# Reshaping a Minibinder Against a GntR Family Transcriptional Regulator

The target, a GntR family regulator from Hyphomicrobiales: MGKADFSPIADTTRRAEIVALLRRAILTGQLEPGQKLNELRISEQMRVSRAPLREAMRELVQEGILTSIPYAGTFVIDVTAKDIDDAYSFNKVMDEFAIEQTWPLRDQRFFDELDRRHETVKQATRALDTTRQIETALQLHGLIYEWADNSVLLDTWQRLTSRLQMYFALHQHARNEPVPAEDVHETYVQLLKGKDMLAAQRHAREHIGLDFEELIAYARSLEQRTSKGGRADRASPARSGPGGS

The starting design, a 92-residue minibinder: DDDEDDEDDFREFAMKQAIKELKQKIIQLMAIAEKGGEDAEEAAKLIAEHQAEYRAMYREYREFKRRRRRRRRRSGSDDDDDDRRRRRRRRR

A model of the two together, with the target as the first chain:
Amino acid sequence: MGKADFSPIADTTRRAEIVALLRRAILTGQLEPGQKLNELRISEQMRVSRAPLREAMRELVQEGILTSIPYAGTFVIDVTAKDIDDAYSFNKVMDEFAIEQTWPLRDQRFFDELDRRHETVKQATRALDTTRQIETALQLHGLIYEWADNSVLLDTWQRLTSRLQMYFALHQHARNEPVPAEDVHETYVQLLKGKDMLAAQRHAREHIGLDFEELIAYARSLEQRTSKGGRADRASPARSGPGGS
Amino acid sequence: DDDEDDEDDFREFAMKQAIKELKQKIIQLMAIAEKGGEDAEEAAKLIAEHQAEYRAMYREYREFKRRRRRRRRRSGSDDDDDDRRRRRRRRR
């Protein structure tokens, strides 16, 4: 008999499916920032036991889009103006560095892959598919990190990507922003194919800044309304009713 | 300044609304094109025309917002704040 006999993990696909469904619910606004997840209701709706649901939720907590508060439950993270500004300010520095690291490594394969990813963004845009457009746009912007031959930089950007995806989805959904036109990345692509690295870095720095500044302003307005009006008129969150919602 | 912000708010809303209406036209045409039949080829042609219009409207919308952002940064920049401090000191 072998000493180490490991059984197959029967529910691996199931956990991945639950993660995908929860992520989509967050990105579409079905689960709102700060909302508490009702484990019983979710497990009943998905027809899964609580164990794989909890494992999926832990994975999303590790990813940083859910937070677990002892004795209170699991919540979609709040999206504060500070959180958005922190991510944006760091992403600017990362983009400039990734372009610098990738610049001497650019070859025909890089340009071909850049064009291929650009086309996937344009296809999602022509289909008016907001969720896919955000995903493919992040994949397009991710190429400079994948090509930079710097595993620490790539790992760092990949961890930031889930938060960026959430912020852009919030901007589209909560702000009723139009789906970007299919040609919004033309300048980005042409500069990455060109000879002027500083122009590419400057464009990357400014490309998403307008969206983030608007989202920061939106988040601040929500914080001000909550702080100003959260006492007398809003009922205590402590509800005594028999059926939570 | 408040009047200019109100006009900018109204103009931004109008641009978003126009783009949103064009999106709905494109969605309706996409359903016709997918269904097939005699109207599908005409719908596909109109989709291409409306997508070109969408690009132009979206570009103008983004440029408007960029100009609006530039005005805000000039009024609230560190350089403006330093300049206001220097002006106050000179007046005293």
């Amino acid at each position: 008999m072998g000493k180490a006999d490991f059984s197959p993990i029967a529910d691996t696909t199931r956990r991945a499916e639950i993660v995908a469904l929860l992520r989509r619910a967050i990105l579409t606004g079905q689960l709102e920032p700060g909302q508490k997840l009702n484990e019983l209701r979710i497990s009943e709706q998905m027809r899964v036991s609580r164990a794989p649901l909890r494992e999926a939720m832990r994975e999303l907590v590790q990813e940083g889009i859910l937070t677990s508060i002892p004795y209170a439950g699991t919540f979609v993270i709040d999206v504060t103006a500070k959180d958005i500004d922190d991510a944006y300010s760091f992403n600017k520095v990362m983009d400039e560095f990734a372009i610098e690291q990738t610049w001497p490594l650019r070859d025909q394969r890089f340009f071909d892959e850049l064009d291929r990813r650009h086309e996937t963004v344009k296809q999602a845009t022509r289909a008016l598919d907001t969720t896919r457009q955000i995903e493919t746009a992040l994949q397009l912007h991710g190429l400079i990190y994948e090509w930079a031959d710097n595993s620490v930089l790539l790992d760092t950007w990949q961890r930031l990507t889930s938060r960026l995806q959430m912020y852009f989805a919030l901007h589209q959904h909560a702000r009723n922003e139009p789906v970007p036109a299919e040609d919004v990345h033309e300048t980005y692509v042409q500069l990455l194919k060109g000879k002027d690295m500083l122009a590419a870095q400057r464009h990357a720095r400014e490309h998403i800044g307008l969206d983030f500044e608007e989202l920061i302003a939106y988040a601040r307005s929500l914080e001000q309304r909550t702080s100003k009006g959260g006492r007398a008129d809003r009922a205590s969150p402590a509800r005594s009713g028999p059926g939570g919602s | 300044d408040d009047d200019e912000d109100d006009e900018d708010d109204f103009r931004e809303f109008a641009m978003k609304q126009a783009i949103k209406e064009l999106k709905q036209k494109i969605i309706q045409l996409m359903a016709i094109a997918e269904k097939g039949g005699e109207d599908a080829e005409e719908a596909a042609k109109l989709i291409a025309e409306h997508q070109a219009e969408y690009r132009a409207m979206y570009r103008e919308y983004r440029e408007f917002k960029r100009r609006r952002r530039r005005r805000r940064r000039r009024s609230g920049s560190d350089d403006d704040d330093d300049d206001r401090r220097r002006r106050r000191r000179r007046r005293r």

Two binder helices lay against the target's loop from Asn176 to Asp183, flanked by Leu128 and by an acidic helical stretch from Leu210 to Glu214. Below, residues numbered above 100 are the target's, and all others are the binder's. All structures and outcomes were computed, and none was measured experimentally.

## Round 1

Glutamate 12 was changed to histidine, glutamine 51 to aspartate and arginine 55 to tyrosine. Glu12 had sat near Glu177 and Glu214, Gln51 had grazed Arg126, and Arg55 had paired with Glu182 while touching Ala181 and Asp183.

Predicted affinity fell sharply, and the starting design stayed. No reliable binding pose emerged. Removing a positive charge and adding a negative one near the acidic loop may have been responsible.

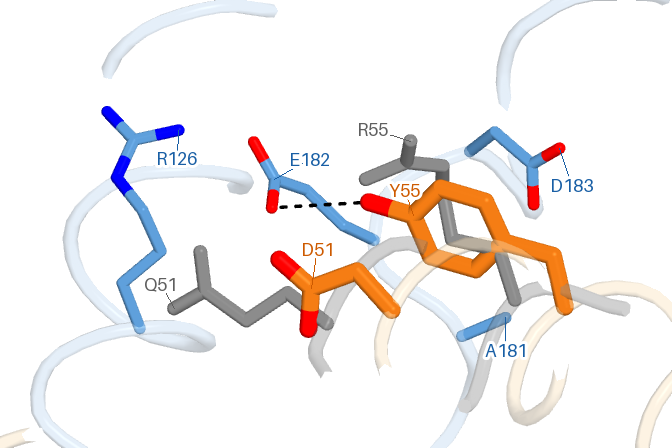
Arginine 55 to tyrosine and glutamine 51 to aspartate near Arg126 and Glu182, with old side chains gray, new ones orange and target residues blue. In every panel, a dashed line is a polar contact in that particular model; the text goes by what most predictions agree on, which may be fewer bonds.

## Round 2

Aspartate 6 was mutated to asparagine and isoleucine 19 to leucine. Only Ile19 had a steady partner, Pro178.

The pair was predicted to be harmless but was not kept. Leu19 also rested on Pro178, suggesting that either aliphatic shape fitted.

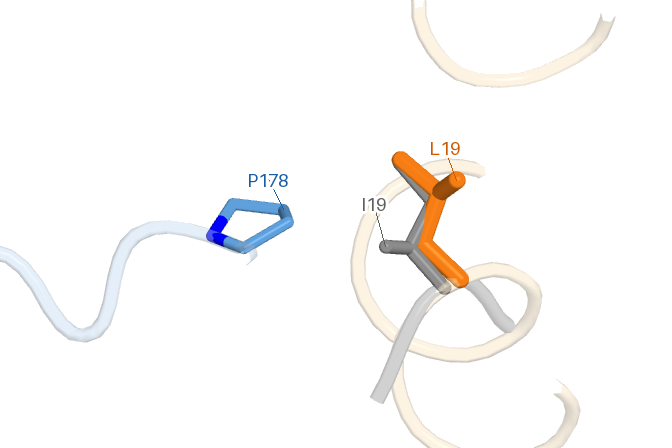
Isoleucine 19 to leucine beside the target's Pro178.

## Round 3

This round changed lysine 23 to glutamine, methionine 30 to glutamine and aspartate 78 to serine. Lys23 had leaned on Leu128, Met30 had brushed Arg126 and Ala127, and Asp78 had no steady contact.

The variant was predicted to bind more tightly and became the best design so far. Gln23 stayed on Leu128, Gln30 hydrogen-bonded to the Arg126 backbone, and Glu12 gained a salt bridge with Arg175. Glutamine's amide can donate a hydrogen bond where methionine cannot, which plausibly contributed.

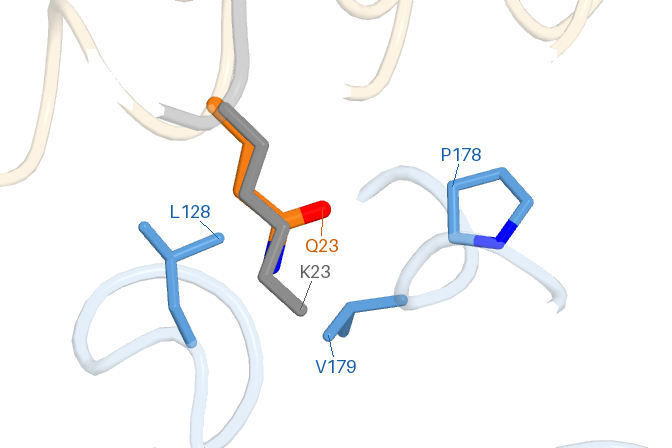
Lysine 23 to glutamine among Leu128, Pro178 and Val179.

## Round 4

Lysine 65 went to tyrosine, aspartate 82 to tryptophan and arginine 86 to tryptophan. Lys65 had bridged Glu177 and Glu214 and touched Leu210, while the other two, in the binder's tail, lacked stable partners.

The set was predicted to be very damaging and was dropped. The binder shifted, Tyr65 lay against Glu214, and neither tryptophan engaged the target. Losing both lysine salt bridges probably outweighed a new one between Arg62 and Glu214.

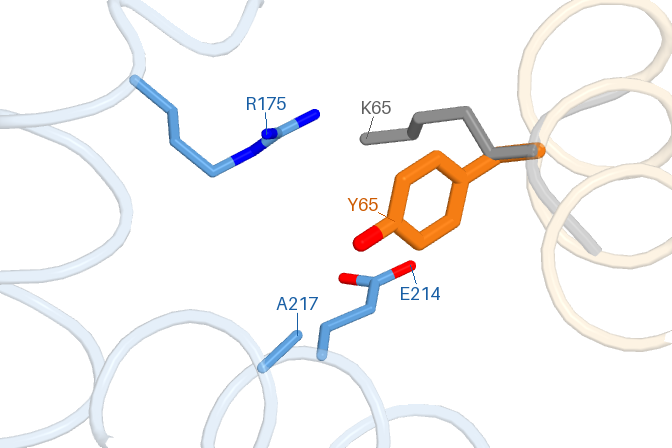
Lysine 65 to tyrosine near Arg175 and Glu214, with the old binder laid onto the new pose.

## Round 5

The mutations were arginine 55 to lysine, tyrosine 58 to aspartate and arginine 62 to lysine. The arginines had paired with Glu182 and Asp211, respectively, and Tyr58 had covered Pro178, Pro180, Ala181 and Val184.

This variant was predicted to bind far more weakly and was discarded. It could not be placed with confidence. Since both lysines preserved charge, the likeliest cause was replacing a ring with a small acid on a nonpolar patch.

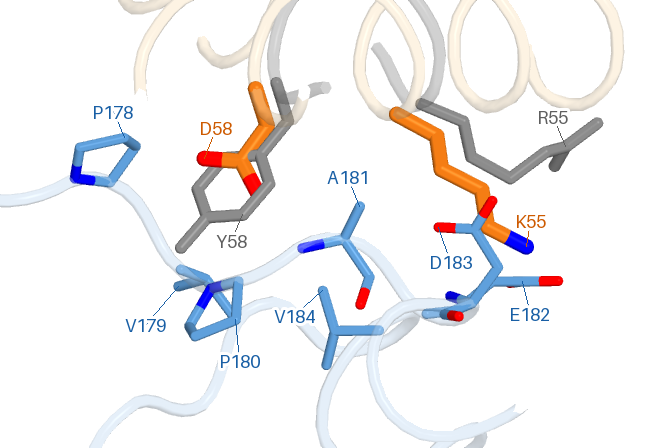
Tyrosine 58 to aspartate and arginine 55 to lysine along Pro178 to Val184, laid onto the earlier pose.

## Round 6

Arginine 73 was changed to histidine and arginine 86 to lysine. Arg73 had formed a salt bridge with Glu213, whereas Arg86 had no lasting contact.

Predicted affinity held about level, and neither mutation was retained. His73 hydrogen-bonded to Glu213, perhaps standing in for the salt bridge, and Lys86 remained unengaged.

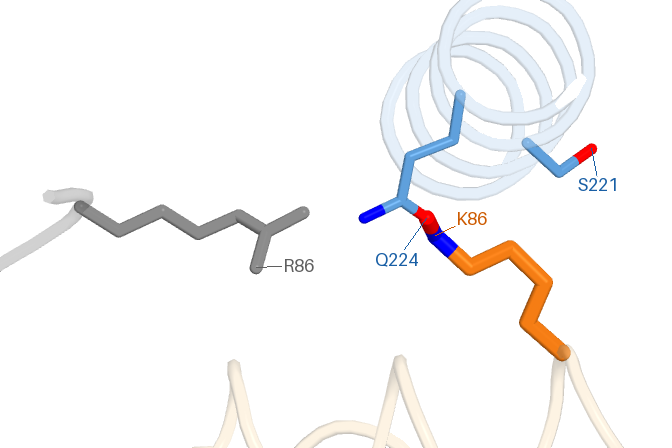
Arginine 86 to lysine with Ser221 and Gln224, the old binder laid onto the new pose.

## Round 7

Isoleucine 26 was mutated to valine and tyrosine 58 to leucine. Ile26 had touched Leu128, and Tyr58 the nonpolar patch around Pro180.

Predicted affinity fell steeply, so the round 3 design stayed. There was no dependable pose to inspect. Leucine is hydrophobic but may have been unable to replace the ring's broad surface.

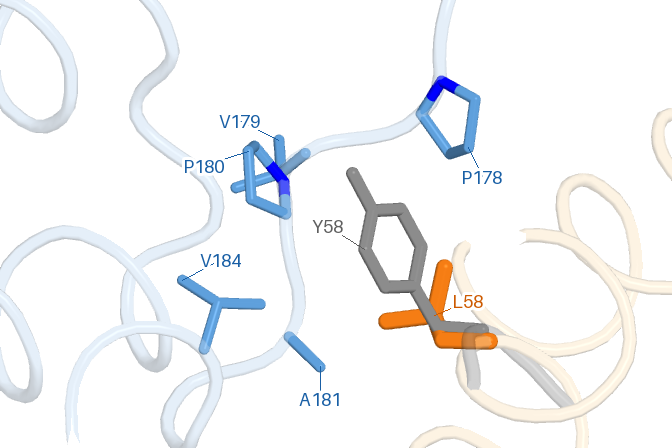
Tyrosine 58 to leucine near Pro178, Pro180 and Val184, laid onto the earlier pose.

## Round 8

Isoleucine 26 to valine came with arginine 59 to glutamate and arginine 89 to asparagine. Ile26 had met Leu128, Arg59 had paired with Asp183, and Arg89 had no regular partner.

The combination was expected to hurt and was set aside. Val26 still reached Leu128, but Glu59 lost contact with Asp183, making charge reversal the likely cause. Because a pose survived with Val26, the trouble in round 7 probably lay mainly with Leu58.

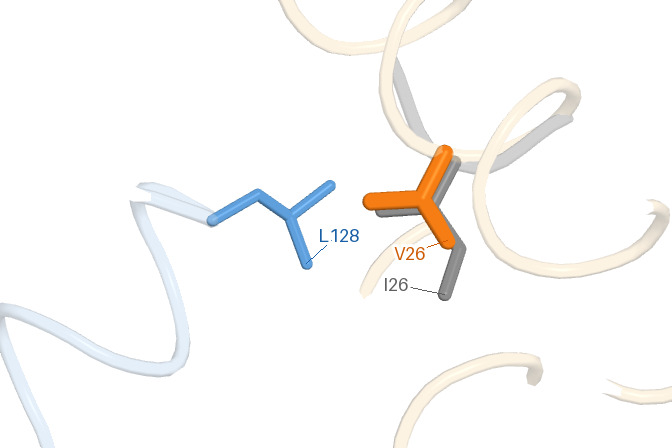
Isoleucine 26 to valine beside Leu128.

## Round 9

Lysine 20 went to leucine and isoleucine 27 to leucine. Lys20 had hydrogen-bonded to Asn176 and touched Pro178, while Ile27 had rested on Leu128.

The pair was predicted to be advantageous and was carried forward. Leu20 kept only the Pro178 contact, Leu27 stayed on Leu128, and Gln23 gained a hydrogen bond to the Val179 backbone. The first helix may have settled more snugly, though neither mutation was tested alone.

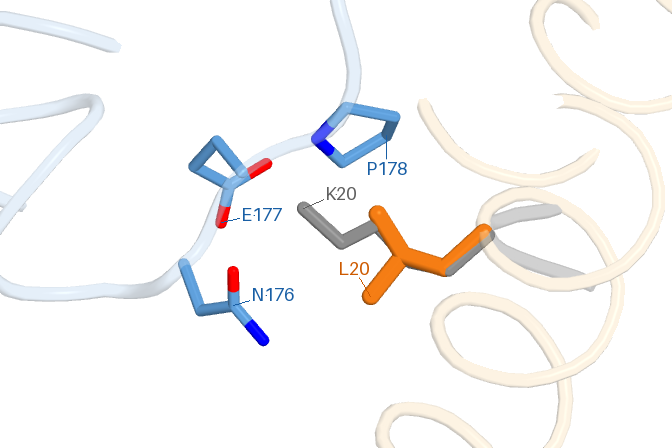
Lysine 20 to leucine near Asn176, Glu177 and Pro178.

## Round 10

This round changed glutamate 49 to isoleucine, glutamine 51 to tyrosine and arginine 55 to glutamine. Glu49 had no steady contact, Gln51 had skimmed Arg126, and Arg55 had paired with Glu182 and touched Asp183.

Predicted affinity rose, giving a new best design so far. Tyr51 lay against Arg126 and Glu182 and hydrogen-bonded to the latter. Gln55 touched Ala181 and bonded to the Glu182 backbone, while Ile49 stayed unengaged. The added packing and hydrogen bonds apparently more than repaid the lost salt bridge.

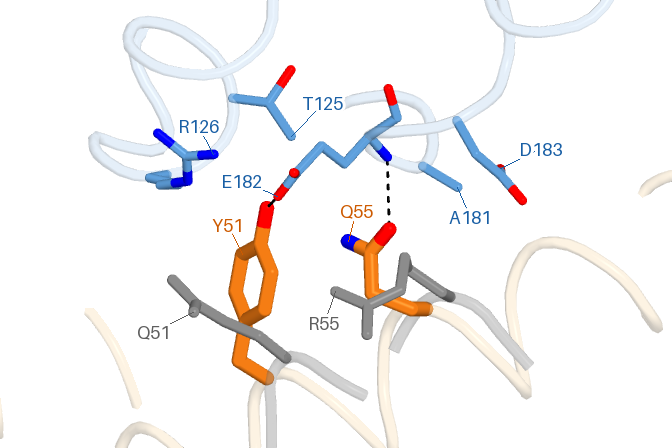
Arginine 55 to glutamine and glutamine 51 to tyrosine around Arg126, Ala181 and Glu182.

## Round 11

Glutamine 17 was changed to serine, leucine 20 to lysine and arginine 73 to lysine. Gln17 had just reached Asn176, Leu20 had touched Pro178, and Arg73 had paired with Glu213.

These mutations were predicted to be tolerated but were not adopted. Ser17 made no steady contact, Lys20 recovered its Asn176 hydrogen bond, and Lys73 kept the salt bridge. This suggested that position 20 did not require leucine.

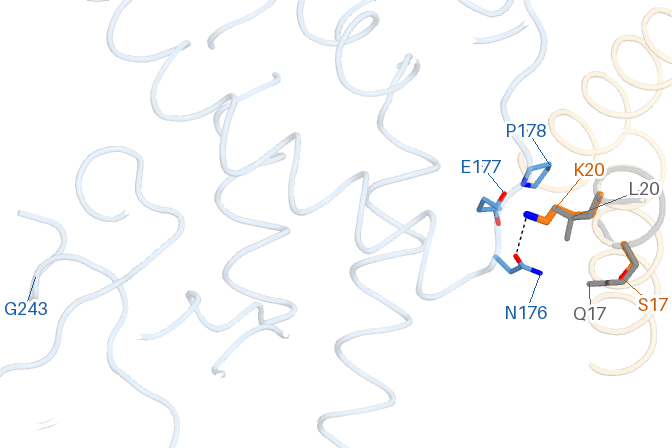
Leucine 20 to lysine and glutamine 17 to serine near Asn176 and Pro178.

## Round 12

Phenylalanine 10 went to tyrosine, lysine 16 to arginine and arginine 62 to glutamine. Phe10 had no stable partner, Lys16 had engaged Glu177, Pro178 and the Arg175 backbone, and Arg62 had contacted Leu210 and Asp211.

Predicted affinity was essentially unchanged, and the round 10 design remained. Arg16 preserved the lysine's contacts, while Gln62 merely grazed Val184. The salt bridge to Asp211 therefore seemed dispensable.

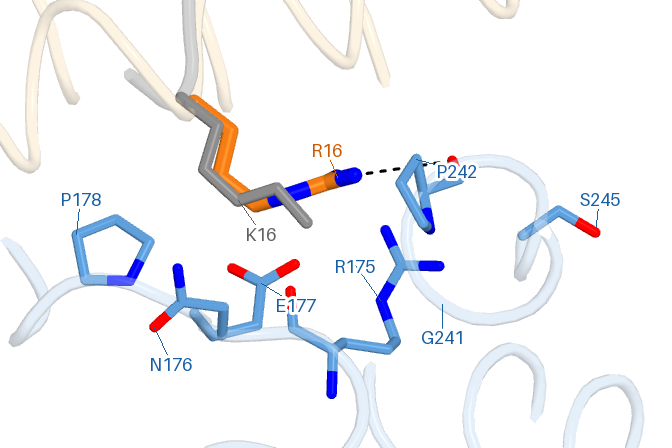
Lysine 16 to arginine beside Arg175, Glu177 and Pro178.

## Round 13

The mutations were tyrosine 51 to histidine, arginine 62 to tyrosine and arginine 73 to tyrosine. Tyr51 had spanned Arg126 and Glu182, and the arginines had paired with Asp211 and Glu213.

The variant was predicted to bind more weakly and was rejected. In a shifted pose, His51 bonded to the Arg126 backbone but missed Glu182, Tyr62 touched Leu210, and Tyr73 hydrogen-bonded to Glu213. Gln23 and Tyr54 also lost contacts along the target's loop, so a looser hold there may have compounded the loss of charge.

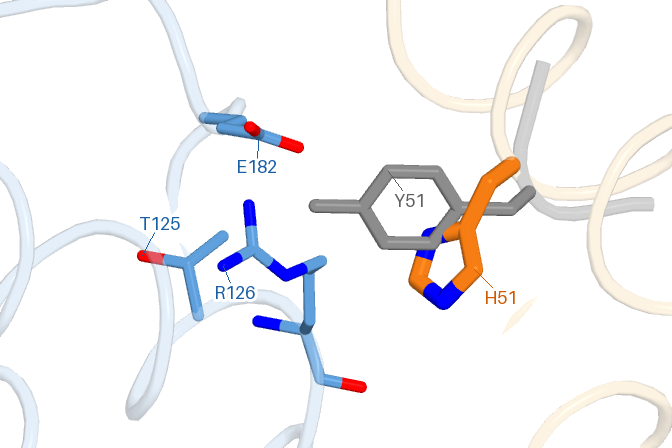
Tyrosine 51 to histidine near Thr125, Arg126 and Glu182.

## Round 14

Phenylalanine 10 was mutated to threonine and arginine 69 to tyrosine. Phe10 had been unengaged, whereas Arg69 had lain across Leu210 and formed a salt bridge with Glu213.

The pair was predicted to be harmless and was not carried forward. Thr10 found no partner, and Tyr69 rested on Leu210 and Glu213, suggesting that packing could suffice there without charge.

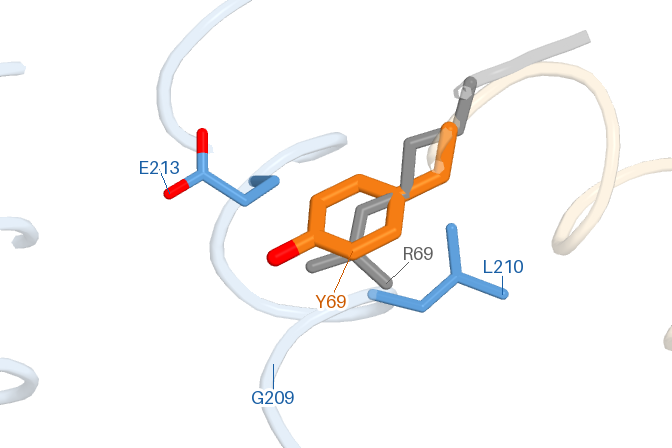
Arginine 69 to tyrosine beside Leu210 and Glu213.

## Round 15

Glutamine 23 was changed to tyrosine and arginine 62 to leucine. Gln23 had nestled among Leu128, Pro178 and Val179, bonding to the Val179 backbone, and Arg62 had contacted Leu210 and Asp211.

The mutations were expected to hurt greatly and were dropped. Tyr23 touched Leu128 and bonded to its backbone but lost Pro178 and Val179. Leu62 made only glancing contacts, and Tyr54 lost its bond to the Pro180 backbone. Since replacing Arg62 had been tolerated in round 12, the bulky Tyr23 was the likelier cause.

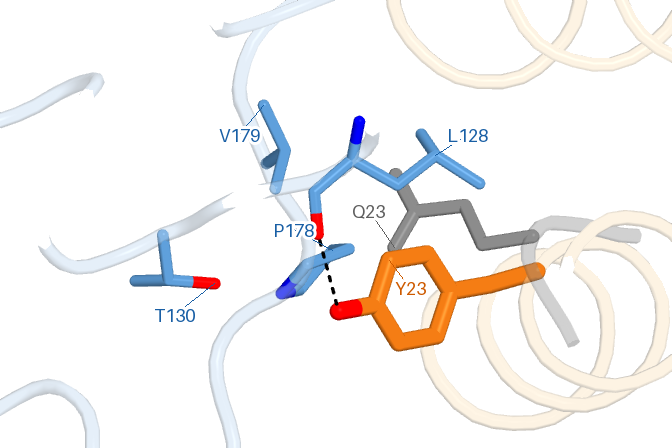
Glutamine 23 to tyrosine among Leu128, Pro178 and Val179.

## The resulting design

The best design overall came from round 10: DDDEDDEDDFREFAMKQAILELQQKILQLQAIAEKGGEDAEEAAKLIAIHYAEYQAMYREYREFKRRRRRRRRRSGSSDDDDDRRRRRRRRR

It combined the mutations of rounds 3, 9 and 10, had a confidently modelled interface, and was predicted to bind far more tightly than the start.

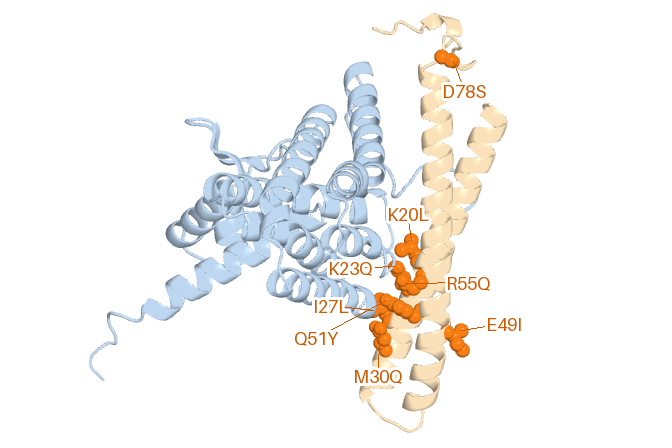
The final complex, with the target pale blue, the binder pale orange and side chains that differ from the start as orange spheres.

## What the target wanted

The predictions favored a close fit to the target's proline-containing loop. Tyr58 covered its nonpolar patch, Gln23, Tyr54 and Gln55 hydrogen-bonded to its backbone, and Tyr51 spanned Glu182 and Arg126. Aliphatic side chains suited binder position 19 against Pro178 and positions 26 and 27 against Leu128, while Gln30 offered an amide to the Arg126 backbone.

Around this core, the predictions favored positive side chains at binder positions 16, 59 and 65, facing Glu177, Asp183 and Glu214. Positions 20, 62, 69 and 73 were more forgiving. Although mutations were always tested in groups, the changes that seemed best avoided were removing the ring at 58, placing a bulky ring at 23, losing the charge at 65, and adding acids opposite Glu182 and Asp183.